# Reading a Nanobody Interface with Head Decoration Protein

The target is head decoration protein: MTVLTMSPTRGDLLKYELNASYCREAVTLKAGTNYALGSVLGRITASGKYRLSPDAEVVGDEGAEVATAVLIEAVDATAGDRTGLVVARGPAIVSKAALVFDASVDDAAKTAVKHAELSSAGIVPRDTA

The starting binder is a nanobody (VHH): QVQLAESGGGLVQPGGSLRLSCSASGGTLSIFAMGWYRQAPGKQRELVASIQLEPLEITNYADSVKGRFTISRDNVEKRVYLEMNNLKPEDTAVYYCNAFIDDEEYWGQGTQVTVSS

Predicted complex (target, then binder):
Amino acid sequence: MTVLTMSPTRGDLLKYELNASYCREAVTLKAGTNYALGSVLGRITASGKYRLSPDAEVVGDEGAEVATAVLIEAVDATAGDRTGLVVARGPAIVSKAALVFDASVDDAAKTAVKHAELSSAGIVPRDTA
Amino acid sequence: QVQLAESGGGLVQPGGSLRLSCSASGGTLSIFAMGWYRQAPGKQRELVASIQLEPLEITNYADSVKGRFTISRDNVEKRVYLEMNNLKPEDTAVYYCNAFIDDEEYWGQGTQVTVSS
């Protein structure tokens, strides 16, 4: 018997937002990554593009190391820049379990930093019930 | 049972000011966010202003009201205010208090604001 695994949906990730028109924003996702729904993103200061928020500053992508948005649809930007819909501001609540981090965010302390950064933007990560 | 109560609406001339109040009552209250929406006749309900209380206080405003409206809270009472200054006829609407309390969304009954000469 084969067990089917379902990808997270927007409802699995986004538990509350005050107003979709206010909290959501279309942004440019930097090429080179297949972004999953729930990707924790930071904004690259020089270009205004978003990428997976790394643990520390990356040369050329400075600014992205501060998490400021959460992607609410899967977007494959492997071959080029793509537009993606994010929650960029609060009041919003997201499920901690549905968040997807850059590979450099690889322990609980680094993850907690990303949670705090999102919370400062009004996007509060919580455990679901 | 959580209940929201609005007050402060009324009739005012263009350029005037009003202060709306919204109180939350009932049970143990863990308030995530409170805010104000408005609905004019024939239009969709729209966000006016919000105040997020967790983890830090963050205020947000619709572009149409920035610089004229201020949302604030009374830390002692479970109450928020909307100070509305330099009111315009297009601000005429029923104003609804909205809140996310104890992981549930609540709405007030609404209070009429009319801006007319």

The site spans the target's strand residues Tyr16, Ile93, Val124 and Arg126, loops around Leu18, Pro91 and Gly122, and helical stretches at Tyr22 and Ser119. The binder's Phe32 lies against a largely hydrophobic patch formed by target Tyr16, Pro91, Ala92, Ile93 and Val124, while its Asp103 makes a salt bridge with target Arg126.

Numbering is sequential along each chain and follows no antibody scheme. All structures and binding outcomes here are computational estimates, and none has been measured.

## 1. Serine 50 to tryptophan

Q: Is changing the binder's serine 50 to tryptophan a gain-of-affinity substitution?

A: Yes, predicted affinity improves. Ser50, in CDR2, only grazes target Leu18 and Pro91, whereas tryptophan rests against both and reaches Tyr22. The broad indole probably fills space that serine leaves empty, outweighing a lost hydrogen bond from binder Asn60 to the target's Gly90 backbone. This mutant becomes the baseline, the design that new changes build on and are compared with.

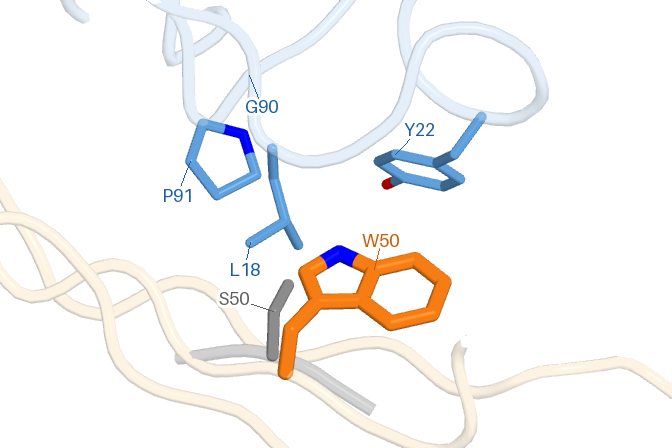
Serine 50 (old side chain, gray) changes to tryptophan (new, orange) beside target Leu18, Tyr22, Gly90 and Pro91 (blue). Dashes in these pictures mark polar contacts in a single prediction; a bond that most other predictions lack is treated as absent in the text.

## 2. Phenylalanine 100 to glutamate

Q: Does phenylalanine 100 to glutamate make the association less stable?

A: Yes, the modelled association is far less stable. Phe100, in CDR3, lies against target Tyr16 and Ile93, and the mutant cannot be placed reliably. A carboxylate is costly to strip of water and probably suits these neighbours poorly. The baseline keeps phenylalanine.

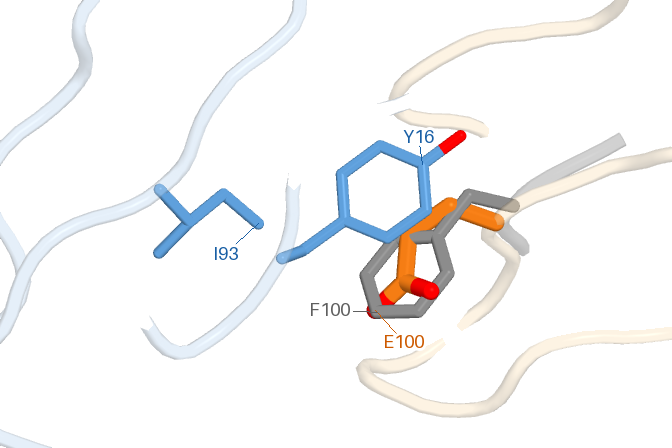
Phenylalanine 100 to glutamate is shown with target Tyr16 and Ile93.

## 3. Positions 50, 56 and 100

Q: With tryptophan 50 to serine, leucine 56 to isoleucine and phenylalanine 100 to tyrosine, does the binder hold on more tightly?

A: Seemingly not; its predicted grip loosens, and the baseline stands. Ser50 keeps target Leu18 but gives up Tyr22 and Pro91. Neither residue at binder position 56 makes a lasting contact, and Tyr100 keeps phenylalanine's partners. Losing the indole is the likeliest cause, though the three changes come together.

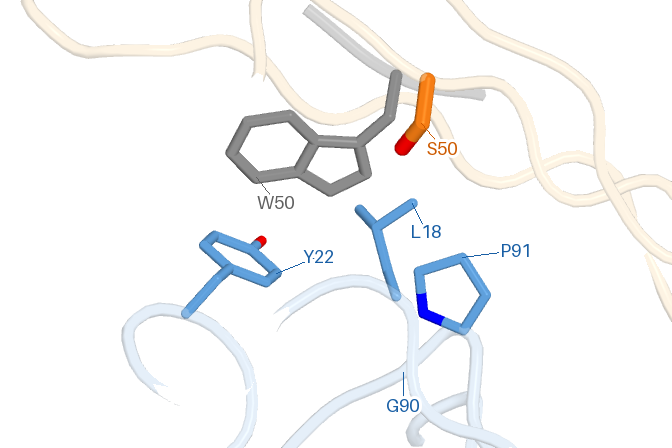
Tryptophan 50 to serine is shown with target Leu18, Tyr22, Gly90 and Pro91.

## 4. Isoleucine 58 to proline

Q: Suppose we change isoleucine 58 to proline. Is that an upgrade for binding?

A: No, a predicted downgrade, so isoleucine stays. This CDR2 position loses its light touch on target Ser120 and Gly122, and binder Pro55 comes away from target Ser119. Proline restricts the backbone and may bend the loop out of place.

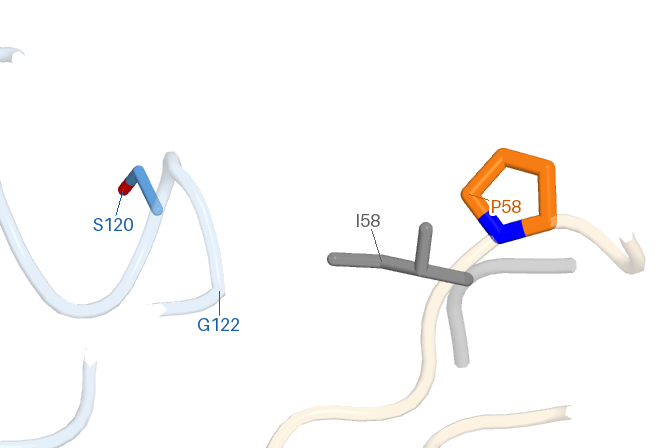
Isoleucine 58 to proline appears with target Ser120 and Gly122.

## 5. Positions 32, 52 and 103

Q: Take phenylalanine 32 to leucine, glutamine 52 to methionine and aspartate 103 to glycine. Better, worse or tie?

A: Worse, by a large predicted margin, and the mutant is dropped. It has no dependable bound structure, so only the old contacts offer clues. The binder gives up the Phe32 ring, the Gln52 amide and the Asp103 charge, putting at risk hydrophobic packing, a hydrogen bond to the target's Gly122 backbone and the salt bridge. No single change can be blamed.

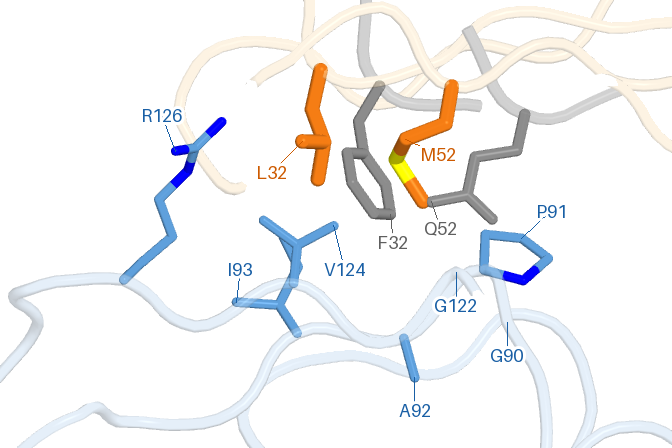
Phenylalanine 32 to leucine and glutamine 52 to methionine appear with target Pro91, Ile93, Gly122 and Val124.

## 6. Proline 55 to serine

Q: Where does the proline 55 to serine mutant stand relative to the baseline?

A: Far behind in predicted binding, so proline stays. Pro55, in CDR2, sits against target Ser119, and with serine no convincing complex emerges. The proline ring may hold the loop in a shape that flexible serine cannot maintain.

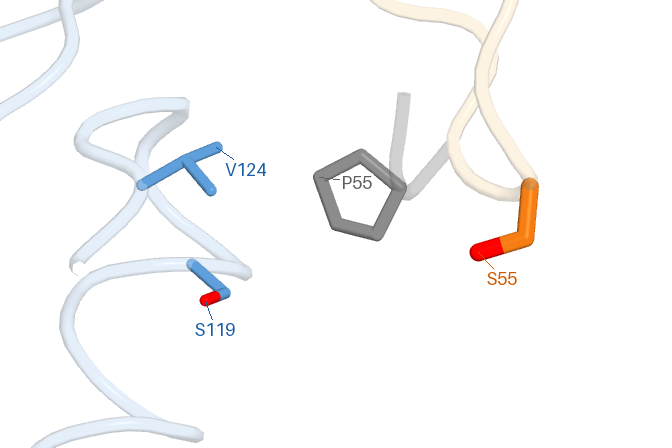
Proline 55 to serine is drawn with target Ser119 and Val124.

## 7. Proline 55 to tyrosine

Q: Does proline 55 to tyrosine bring a gain in affinity?

A: No, computed affinity falls sharply, the binder's placement is uncertain, and the baseline stands. Both a small and a large replacement fare badly beside target Ser119, which suggests that proline's backbone geometry is what matters.

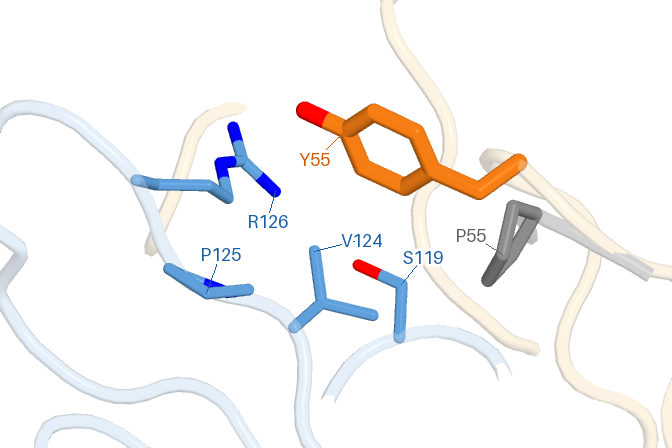
Proline 55 to tyrosine is drawn with target Ser119, Val124, Pro125 and Arg126.

## 8. Positions 33, 52 and 100

Q: Do alanine 33 to histidine, glutamine 52 to leucine and phenylalanine 100 to tyrosine make the association less stable?

A: No, it is predicted to become more stable, and this mutant is the new baseline. In CDR1, His33 keeps alanine's contact with target Pro91 and adds packing and a hydrogen bond with Tyr16. Binder Leu52 only brushes the surface, losing the bond to target Gly122, while binder Tyr100 still meets target Tyr16 and Ile93.

Nearby, binder Trp50 gains a hydrogen bond to target Tyr22 and contact with Gly90, and binder Pro55 shifts from target Ser119 to Val124. In the framework, Tyr37 loses its bond to the target's Leu18 backbone, and Leu47 parts from target Asn19. Histidine's polar ring plausibly suits a tyrosine partner, but the gain belongs to the three changes jointly.

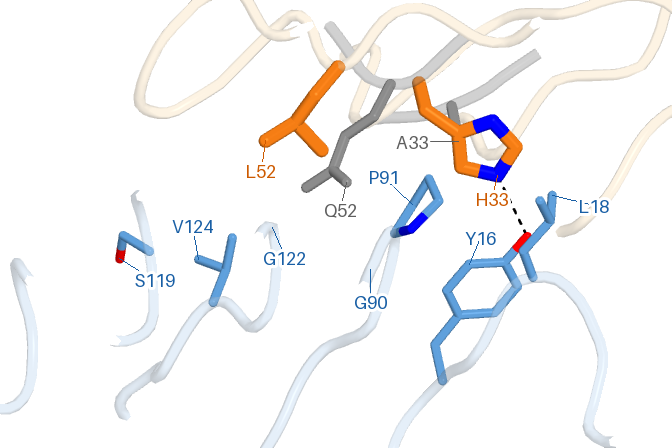
Glutamine 52 to leucine and alanine 33 to histidine appear with target Tyr16, Pro91, Gly122 and Val124.

## 9. Glutamate 105 to arginine

Q: Does the glutamate 105 to arginine mutant hold the target more tightly?

A: Seemingly yes, in the prediction, and it becomes the baseline. Glu105, in CDR3, hardly reaches target Tyr16 and Leu18. Arginine lies against Tyr16 and hydrogen-bonds to it and to the target's backbone at Glu17 and Leu18. Its length and several hydrogen-bond donors probably explain the gain.

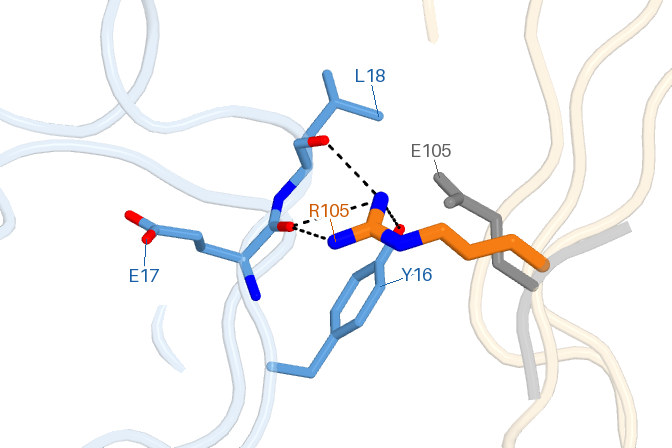
Glutamate 105 to arginine is shown with target Tyr16, Glu17 and Leu18.

## 10. Positions 50, 58 and 105

Q: Suppose we combine tryptophan 50 to serine, isoleucine 58 to valine and arginine 105 to glutamate. Is that an upgrade?

A: No, a steep predicted downgrade with no trustworthy complex, so the baseline stands. Two individually helpful changes are undone, removing the indole from target Tyr22 and Pro91 and the arginine from target Tyr16. Shortening binder Ile58, which now rests on target Ser120, may also contribute.

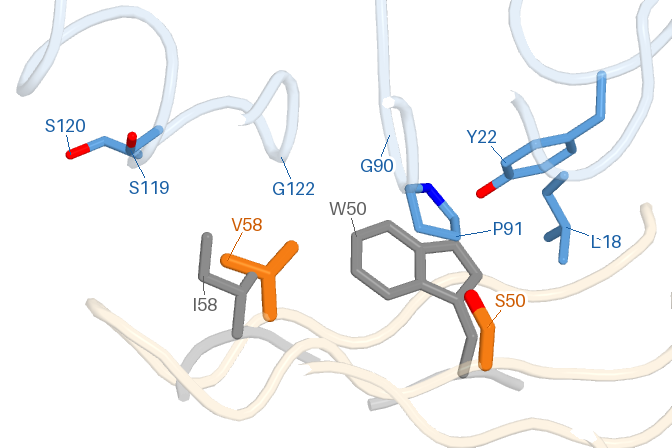
Tryptophan 50 to serine and isoleucine 58 to valine appear with target Tyr22, Pro91 and Ser120.

## 11. Positions 33, 50 and 105

Q: Which tag fits histidine 33 to serine, tryptophan 50 to serine and arginine 105 to glutamate: better, worse or tie?

A: Worse, with far weaker expected binding, and nothing is kept. The mutant finds no clear position on the target. All three old side chains both pack and hydrogen-bond with target Tyr16 or Tyr22, so their combined loss probably weakens the hold on both tyrosines.

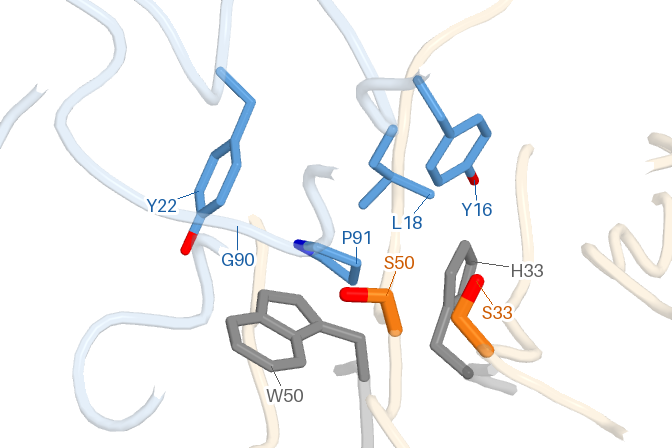
Tryptophan 50 to serine and histidine 33 to serine appear with target Tyr16, Tyr22 and Pro91.

## 12. Leucine 52 to methionine

Q: Where does leucine 52 to methionine leave the binder relative to the baseline?

A: About level in predicted binding, so leucine stays. Leucine skims target Pro91, Ser119, Gly122 and Val124, while flexible methionine settles against the last two. The closer contact brings no evident benefit.

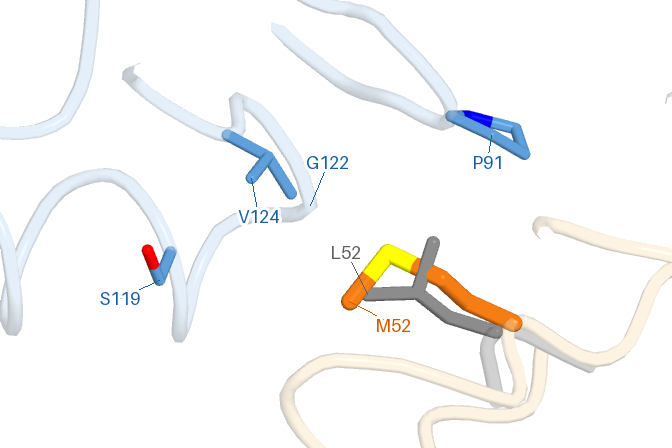
Leucine 52 to methionine is drawn with target Pro91, Ser119, Gly122 and Val124.

## 13. Leucine 56 to isoleucine

Q: Is leucine 56 to isoleucine a gain-of-affinity substitution?

A: No, computed affinity is essentially unchanged, and leucine remains. In this baseline, CDR2's Leu56 leans on target Ser119, whereas isoleucine lightly touches Ser119 and Ser120. Small polar serines probably offer either isomer little hydrophobic surface.

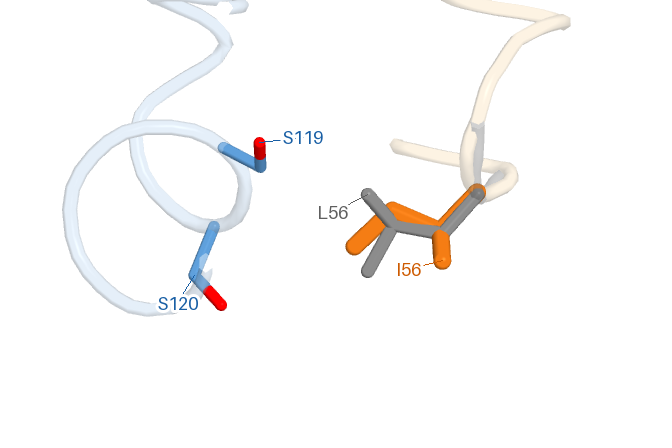
Leucine 56 to isoleucine is drawn with target Ser119 and Ser120.

## 14. Positions 32, 52 and 100

Q: Do phenylalanine 32 to tyrosine, leucine 52 to serine and tyrosine 100 to asparagine destabilize the association?

A: Yes, modelled stability drops greatly, and the baseline stands. The new contacts cannot be read with confidence. Each change adds polarity facing the target's patch of Tyr16, Pro91, Ile93 and Val124, a likely mismatch, though their separate effects are unknown.

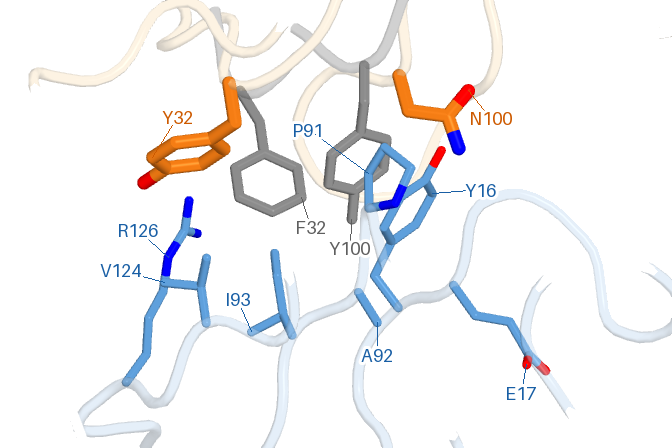
Phenylalanine 32 to tyrosine and tyrosine 100 to asparagine are overlaid on the baseline's pose, with target Tyr16, Pro91, Ile93 and Val124.

## 15. Phenylalanine 32 to isoleucine

Q: Does the phenylalanine 32 to isoleucine mutant hold on more tightly?

A: Seemingly not; its predicted grip loosens drastically, leaving no well-defined complex. Phe32, in CDR1, spans target Tyr16, Pro91, Ala92, Ile93 and Val124. Isoleucine is also hydrophobic, so the ring's reach and flat shape appear to matter. Phenylalanine stays.

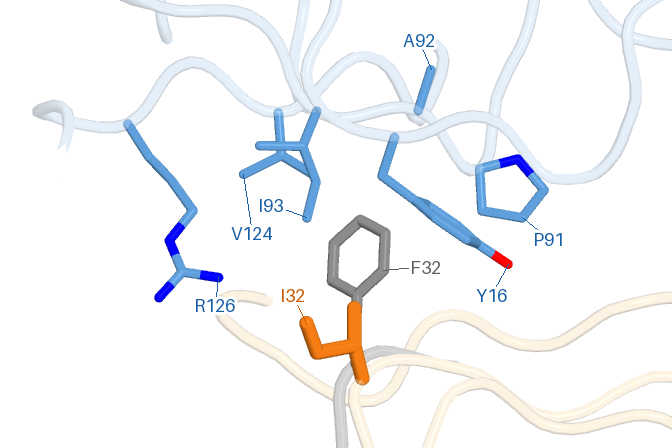
Phenylalanine 32 to isoleucine is shown with target Tyr16, Pro91, Ala92, Ile93 and Val124.

## 16. Tyrosine 100 to alanine

Q: Suppose we change tyrosine 100 to alanine. Is that an upgrade?

A: No, a predicted downgrade, so tyrosine stays. Alanine still meets target Tyr16 but no longer reaches Ile93, and binder Arg105 loses its hydrogen bond to Tyr16. The ring may both cover hydrophobic surface and help position its neighbours.

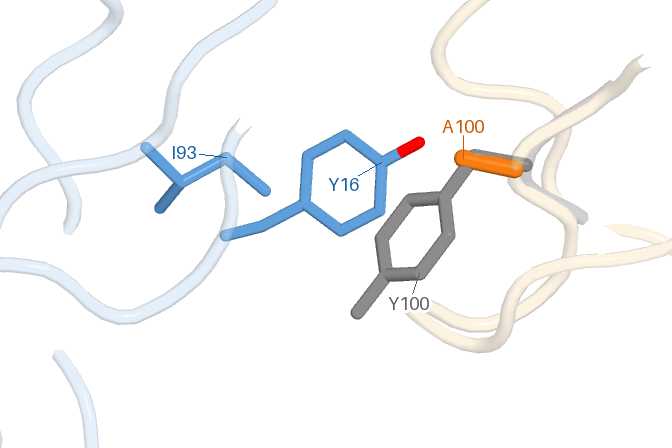
Tyrosine 100 to alanine is shown with target Tyr16 and Ile93.

## What this target wants

The best design is mutant 9, with a confidently modelled interface and far better predicted binding than the start. It carries alanine 33 to histidine, serine 50 to tryptophan, glutamine 52 to leucine, phenylalanine 100 to tyrosine and glutamate 105 to arginine.

Its sequence is: QVQLAESGGGLVQPGGSLRLSCSASGGTLSIFHMGWYRQAPGKQRELVAWILLEPLEITNYADSVKGRFTISRDNVEKRVYLEMNNLKPEDTAVYYCNAYIDDERYWGQGTQVTVSS

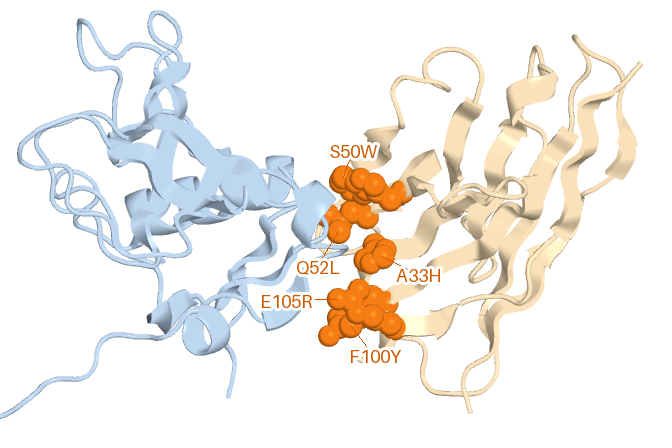
The final complex shows the target in pale blue and the binder in pale orange, with side chains that differ from the start as orange spheres.

The predictions favor aromatic rings on the binder: phenylalanine at 32 over the hydrophobic patch, tryptophan at 50 against target Tyr22 and Pro91, and tyrosine or phenylalanine at 100 across target Tyr16 and Ile93. Around Tyr16, they favor binder side chains that both pack and hydrogen-bond, namely Arg105 and, less certainly, His33. Binder Asp103 keeps its salt bridge to target Arg126, though it is never tested alone.

In CDR2, the predictions favor keeping Pro55 and tolerate similar hydrophobic residues at 52 and 56. They argue against proline at 58, isoleucine in place of the ring at 32, serine at 50, and an acidic or very small residue at 100.